# Side-chain recognition between a nanobody and archaeal Gar1

Gar1 is a protein of the H/ACA ribonucleoprotein complex, which converts uridine in RNA to pseudouridine. The site studied on this archaeal version comprised several β-strands and neighbouring loops, with hydrophobic, polar and charged residues close together.

All structures were computed, and each substitution was judged by its predicted interface, with nothing measured. Residues are numbered sequentially along each chain, not by an antibody scheme.

Gar1 sequence: MKRLGKVIHVDNKGNLIVRRESTKEKEVSIKLNSVVMNKNKKKIGKIQDVFGPVKNPYISVRVFKSINNLYKLKNEKVYISGR

Starting nanobody sequence: QVQLQESGGGLVQAGGSLRLSCAASGRTISDYFMGWYRQAPGKEREFVATISHTGYTLYADSVKGRFTISRDNAKNTVYLQMNSLKPEDTAVYYCAAATSFTLGTLYGDPSAQDYWGQGTQVTVSS

This is the structural model for those sequences.
Amino acid sequence: MKRLGKVIHVDNKGNLIVRRESTKEKEVSIKLNSVVMNKNKKKIGKIQDVFGPVKNPYISVRVFKSINNLYKLKNEKVYISGR
Amino acid sequence: QVQLQESGGGLVQAGGSLRLSCAASGRTISDYFMGWYRQAPGKEREFVATISHTGYTLYADSVKGRFTISRDNAKNTVYLQMNSLKPEDTAVYYCAAATSFTLGTLYGDPSAQDYWGQGTQVTVSS
């Protein structure tokens, strides 16, 4: 798994807003609709969009309907499949 | 694989307007990072505008306030409305799509695009 970043906010539509904690973090390639996971490899949603500052953009994640307690995900690290 | 076809270019007087269209086929534009680029004779291809999946836009400083990127998912088409055109806007304009984005590099880099249209010429006379 490759680290995508940290959940900084849950928006009004229930999407996770993710940002990388440091600009010195390893480069990671992302693709729209890639599956996003928690640290335990549980699938939590898909990358919906990338926006904001060019050097460290925000990443929007659409959460699967099966995921409860969205606000508990705040400050959690999230991941995408490596390799 | 997506195919991109630009249209709407032509000759226009300074101060005029044009709307470019980029029709996509083979795949839906919602699967790609979409943008417009341009190349003047003897110069490198440069970033003009991008639009995110949910509608966030980014513009080159040289066109900000004059150009507007938009998209219509139902028509699988991206647009570039160009107002207050200047002779320095003269270029071939390309629609581009990328399948991925690398966090930590410059967003809107021409070398990071996977698919290009054939281009449409825009000529702005003084």

Each design was made from, and compared with, the current lead, initially the starting nanobody.

## S30M and L103Y

S30M in CDR1, combined with L103Y in CDR3, ranked lower than the start. The nanobody's Ser30 had only grazed Gar1 Leu32, whereas its Leu103 had nestled among Gar1 Arg20, Val28, Ile30, Pro57 and Ile59 and paired backbones with Val28. The variant could not be placed reliably, so its contacts offered no explanation.

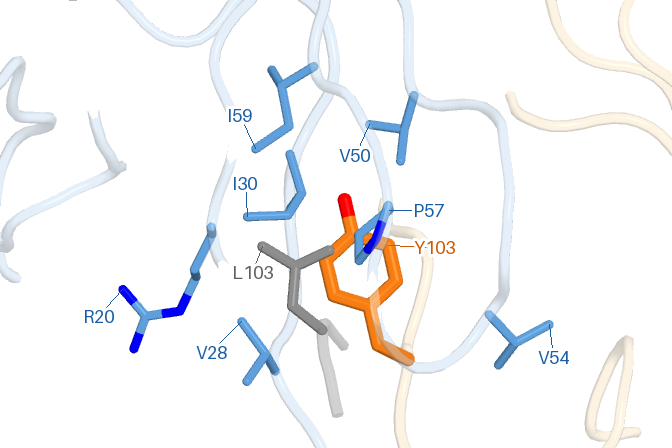
L103Y near Gar1 Arg20, Val28, Ile30 and Ile59, with the old side chain gray, the new one orange and target residues blue. The close-ups each come from a single predicted structure, whose polar contacts are dashed; the text goes by what most predictions agree on, which may be fewer bonds.

## F33N and L103A

Pairing F33N in CDR1 with L103A also underperformed in silico. The nanobody's Phe33 had rested on Gar1 Leu32 and Val50. Both substitutions removed hydrophobic surface, a plausible cost, but the modelled arrangement was uncertain and their effects could not be separated.

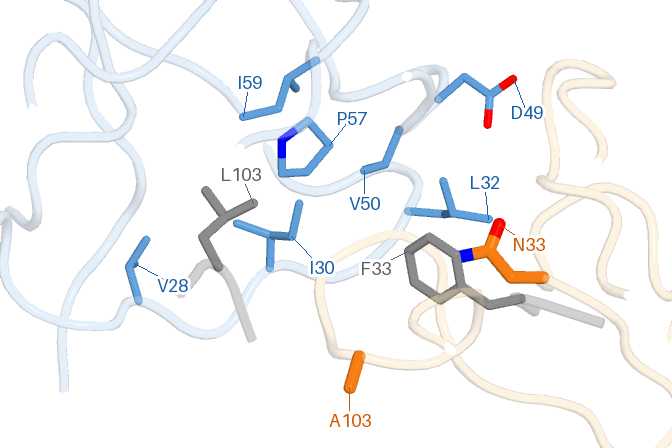
F33N and L103A laid onto the earlier design's pose, near Gar1 Val28, Ile30, Leu32 and Val50.

## H53R and S100W

H53R in CDR2 and S100W in CDR3 together came out ahead in the prediction and became the current lead. His53 had lain against Gar1 Gln48 and Asp49. Arginine kept the backbone hydrogen bond to Asp49, reached Leu32, and hydrogen-bonded to Asn33 and the Gln48 backbone. Trp100 packed against Gar1 Lys31, which serine had scarcely reached, and the nanobody's Thr99 gained a backbone bond with Gar1 Leu32. Either substitution, or both, could have supplied the benefit.

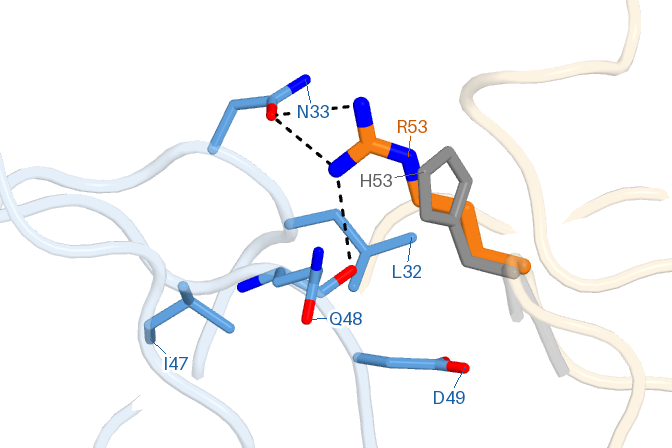
H53R beside Gar1 Leu32, Asn33, Gln48 and Asp49.

## S52G

S52G in CDR2 was predicted to diminish binding. Serine had hydrogen-bonded to Gar1 Asp49, while glycine made no consistent contact. New packing elsewhere, on Gar1 Gly52 and Lys31, apparently did not make up for losing a small hydroxyl donor beside the carboxylate.

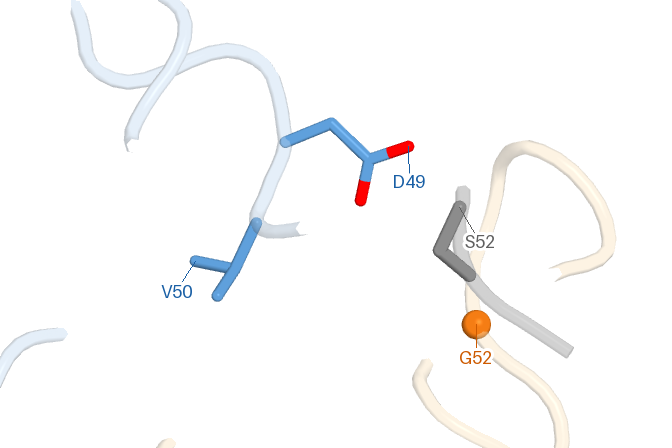
S52G beside Gar1 Asp49 and Val50.

## Y56S

The CDR2 substitution Y56S ranked far worse than the current lead. Tyrosine had leaned on Gar1 Phe51, and with serine no dependable model of the complex emerged. Serine was probably too small to replace a contact between two aromatic residues.

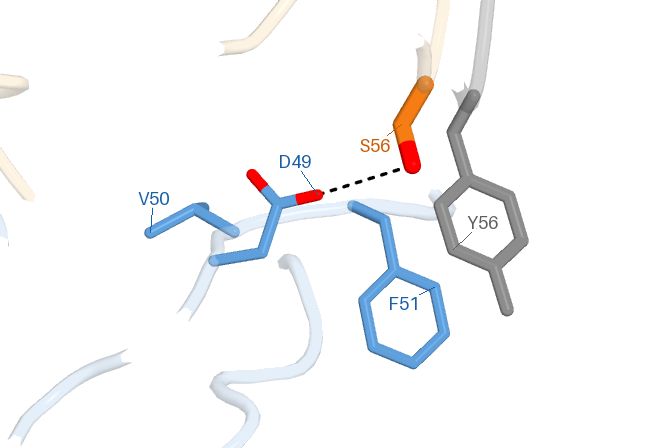
Y56S near Gar1 Asp49, Val50 and Phe51.

## T99V

T99V in CDR3 was predicted to boost binding greatly and was carried forward. Valine retained the backbone hydrogen bond with Gar1 Leu32 and added packing on Lys31. It has nearly the shape of threonine, with a methyl in place of the hydroxyl, and may have better suited the hydrocarbon stem of that lysine.

Other CDR3 residues also gained contacts: Trp100 with Gar1 Ile30, Leu106 with Gar1 Lys55, and Tyr107 through a hydrogen bond to the backbone of Gar1 Gly52. Meanwhile, the nanobody's Phe33 lost its packing on Gar1 Leu32 and Val50.

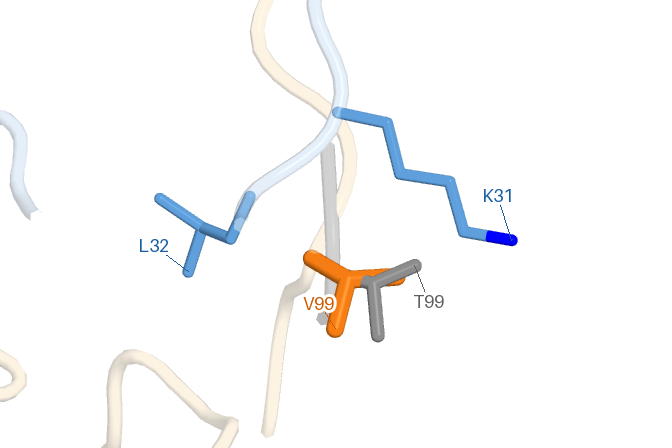
T99V beside Gar1 Lys31 and Leu32.

## L103W

With L103W, the design fell far behind in the prediction. Tryptophan kept leucine's packing partners and extended to Gar1 Leu4, Glu27, Asn56 and Pro57, but the backbone bond with Val28 disappeared. So did the hydrogen bond from the nanobody's Asp31 to Gar1 Asn33, among other contacts. The bulky ring may have touched more surface at the price of displacing the loop.

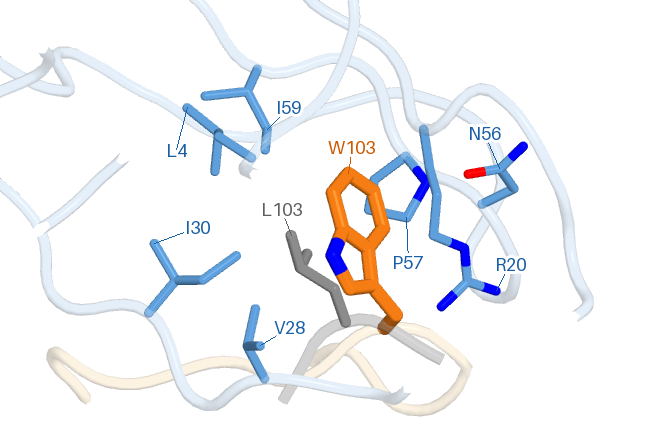
L103W among Gar1 Leu4, Arg20, Val28, Ile30, Pro57 and Ile59.

## Y56W

Y56W ranked lower than the current lead. Tryptophan preserved the contact with Gar1 Phe51 and added Gly52. Elsewhere, hydrogen bonds formed to Gar1 Ser29 and the Phe51 backbone, while the nanobody's Leu106 left Gar1 Lys55. These mixed changes did not clearly explain the decline.

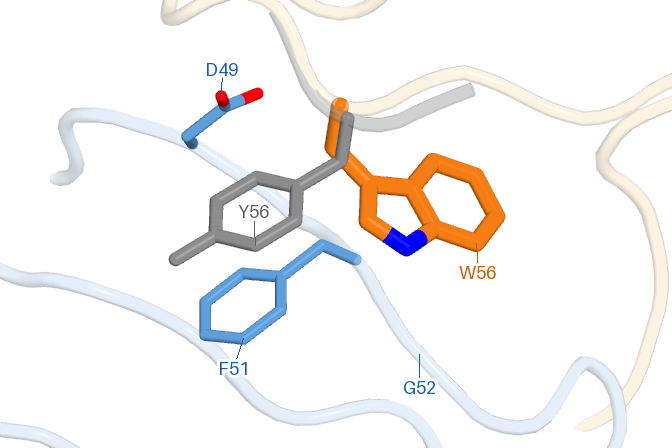
Y56W near Gar1 Asp49, Phe51 and Gly52.

## Y56R

Y56R underperformed by a wide margin in silico. Arginine still lay against Gar1 Phe51, so the contacts alone did not account for the drop. Taken with serine and tryptophan, it suggested that this position preferred an aromatic ring, with tyrosine fitting better than the larger tryptophan.

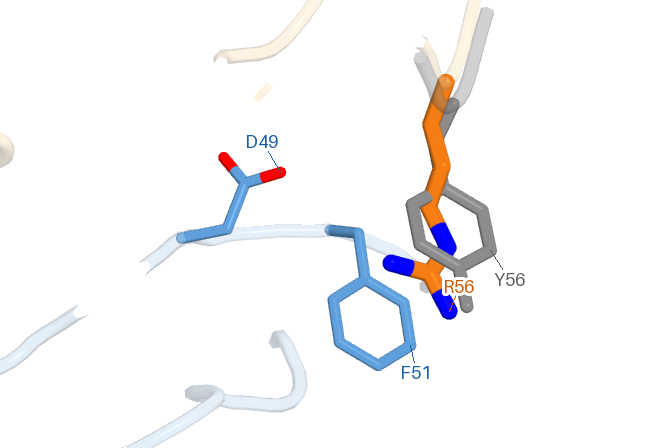
Y56R beside Gar1 Asp49 and Phe51.

## Y107L

In CDR3, Y107L came out behind in the prediction. Tyrosine had spread over Gar1 Val50, Phe51, Gly52, Pro53, Val54 and Pro57, hydrogen-bonding to the Gly52 backbone. Leucine kept only the main-chain bond with Val54. Hydrophobicity alone seemed unable to replace a broad ring tipped with a hydroxyl.

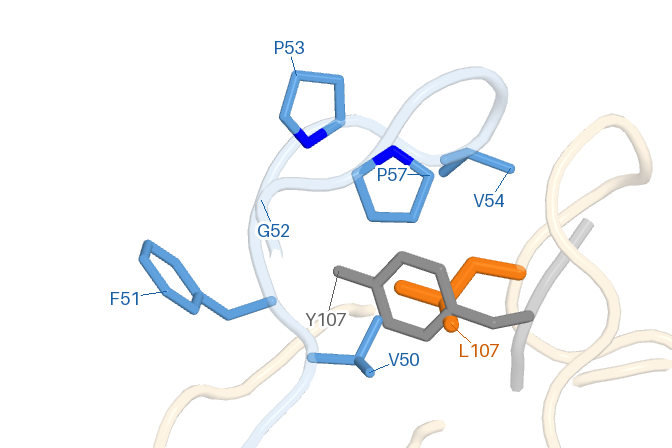
Y107L beside Gar1 Val50 through Val54 and Pro57.

## Y107N

Y107N was predicted to diminish binding sharply. Asparagine merely brushed Gar1 Val54, losing tyrosine's packing and even the backbone bond that leucine had preserved. Contacts with Gar1 Asn33 and Lys55 also vanished. A short polar side chain appeared poorly suited to this largely nonpolar stretch.

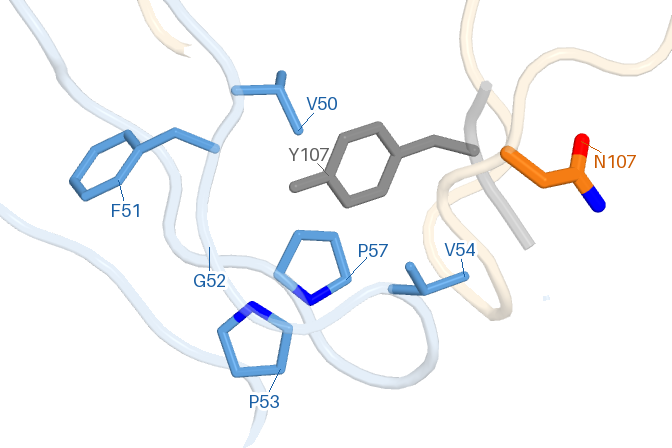
Y107N near Gar1 Val50, Phe51, Gly52, Val54 and Pro57.

## L106P

L106P in CDR3 ranked higher and became the current lead. Leucine had packed against Gar1 Val54 and Lys55, which proline hardly touched. The nanobody's Leu103 gained a backbone hydrogen bond to Gar1 Arg20 while giving up packing on Val28. Because proline restricts the backbone, the benefit may have come from the shape of the loop rather than from direct contact.

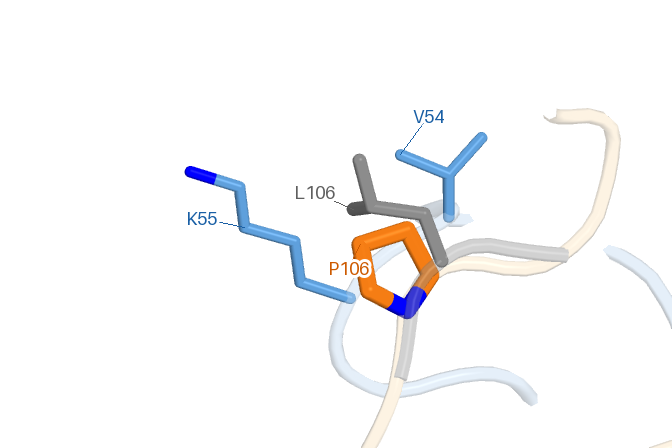
L106P beside Gar1 Val54 and Lys55.

## R53Y

The R53Y design ranked far lower. Tyrosine lay against Gar1 Leu32 and Asp49 and kept the backbone bond to Asp49, but lacked arginine's hydrogen bonds to Asn33 and the Gln48 backbone. The nanobody's Val99 also lost its backbone bond with Gar1 Leu32, and packing on Gar1 Ile30 and Gly52 decreased. This single substitution supported a role for arginine's long reach and multiple hydrogen-bond donors.

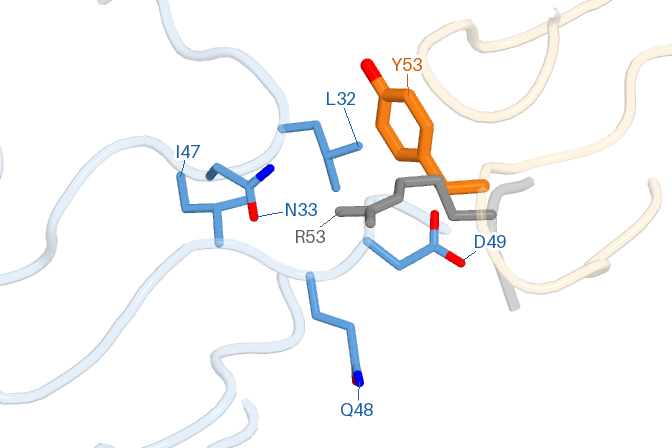
R53Y near Gar1 Leu32, Asn33, Gln48 and Asp49.

## T54E

T54E in CDR2 ranked about level with the current lead and was not retained. Glutamate preserved packing on Gar1 Gln48 and Asp49 and the backbone bond to Asp49, but lost threonine's side-chain bond to that residue. Either that bond mattered little, or new packing of the nanobody's Arg53 on Gar1 Gln48 offset its loss.

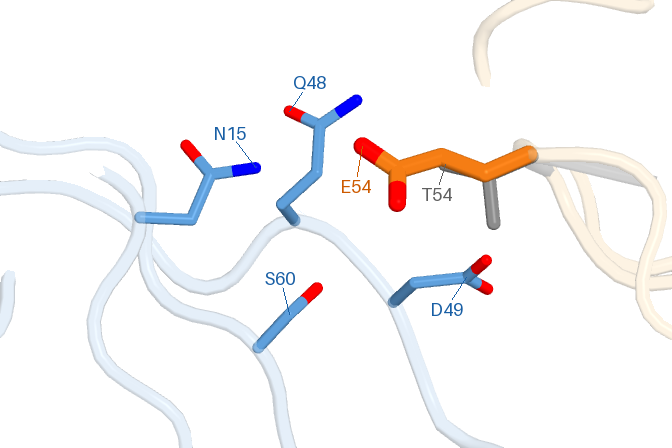
T54E near Gar1 Asn15, Gln48, Asp49 and Ser60.

## T105Y

T105Y in CDR3 left predicted binding essentially unchanged, so the current lead stood. Threonine had rested against Gar1 Glu27, whereas tyrosine only skimmed Val54. The original contact seemed to contribute little.

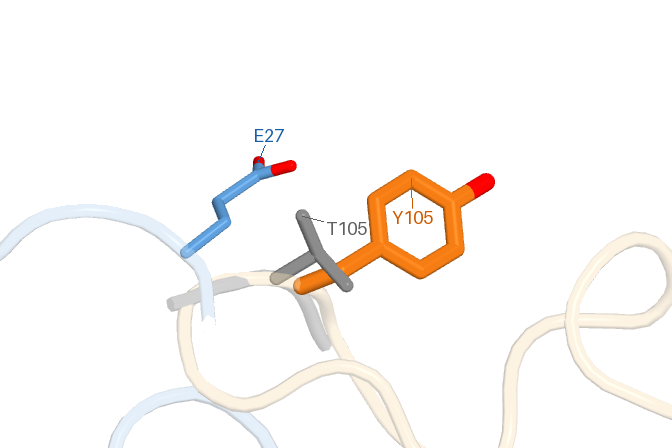
T105Y shown with Gar1 Glu27.

## L103F and Y107H

Together, L103F and Y107H came out far behind in the prediction. Phe103 occupied leucine's patch and kept the backbone bond with Gar1 Val28, but lost the one to Arg20. His107 held on to Gar1 Val54 and Pro57 but no longer reached Val50, Phe51 or Gly52. Both positions had been sensitive to single substitutions, so neither change could be assigned the whole loss.

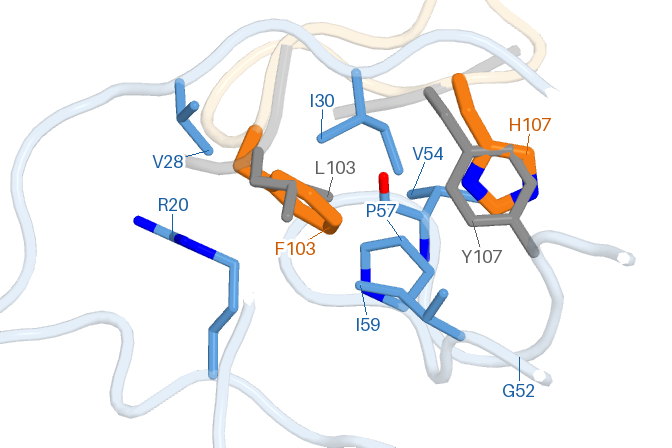
L103F and Y107H near Gar1 Arg20, Val28, Ile30, Gly52, Val54 and Pro57.

## The resulting design

The best design overall carried H53R, T99V, S100W and L106P. It ranked far better than the start, and its interface was predicted with confidence.

Final nanobody sequence: QVQLQESGGGLVQAGGSLRLSCAASGRTISDYFMGWYRQAPGKEREFVATISRTGYTLYADSVKGRFTISRDNAKNTVYLQMNSLKPEDTAVYYCAAAVWFTLGTPYGDPSAQDYWGQGTQVTVSS

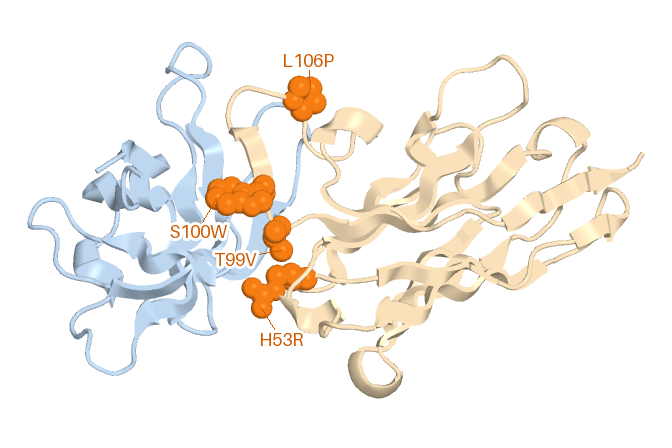
The whole final complex, with Gar1 pale blue, the nanobody pale orange and side chains that differ from the start as orange spheres.

## What Gar1 asked of a binder

The predictions favored a CDR3 that paired its backbone with Gar1, joining nanobody positions 99, 101, 103 and 107 to target Leu32, Ile30, Val28 and Val54, respectively. Along that loop they preferred nonpolar valine at 99, medium-sized leucine at 103, conformationally restricted proline at 106 and tyrosine's ring and hydroxyl at 107. Trp100 covered Gar1 Ser29 through Lys31, although its contribution was never isolated.

In CDR2, they favored a small hydroxyl at 52 for Gar1 Asp49, arginine at 53 for Gar1 Asn33 and the Gln48 backbone, and tyrosine at 56 against Gar1 Phe51. Nanobody positions 54 and 105 each tolerated the one alternative tried.

The predictions most disfavored tryptophan at 103, tyrosine at 53, asparagine at 107 and the nonaromatic replacements at 56. Larger side chains that touched more of Gar1 could still rank worse, particularly when backbone hydrogen bonds were lost.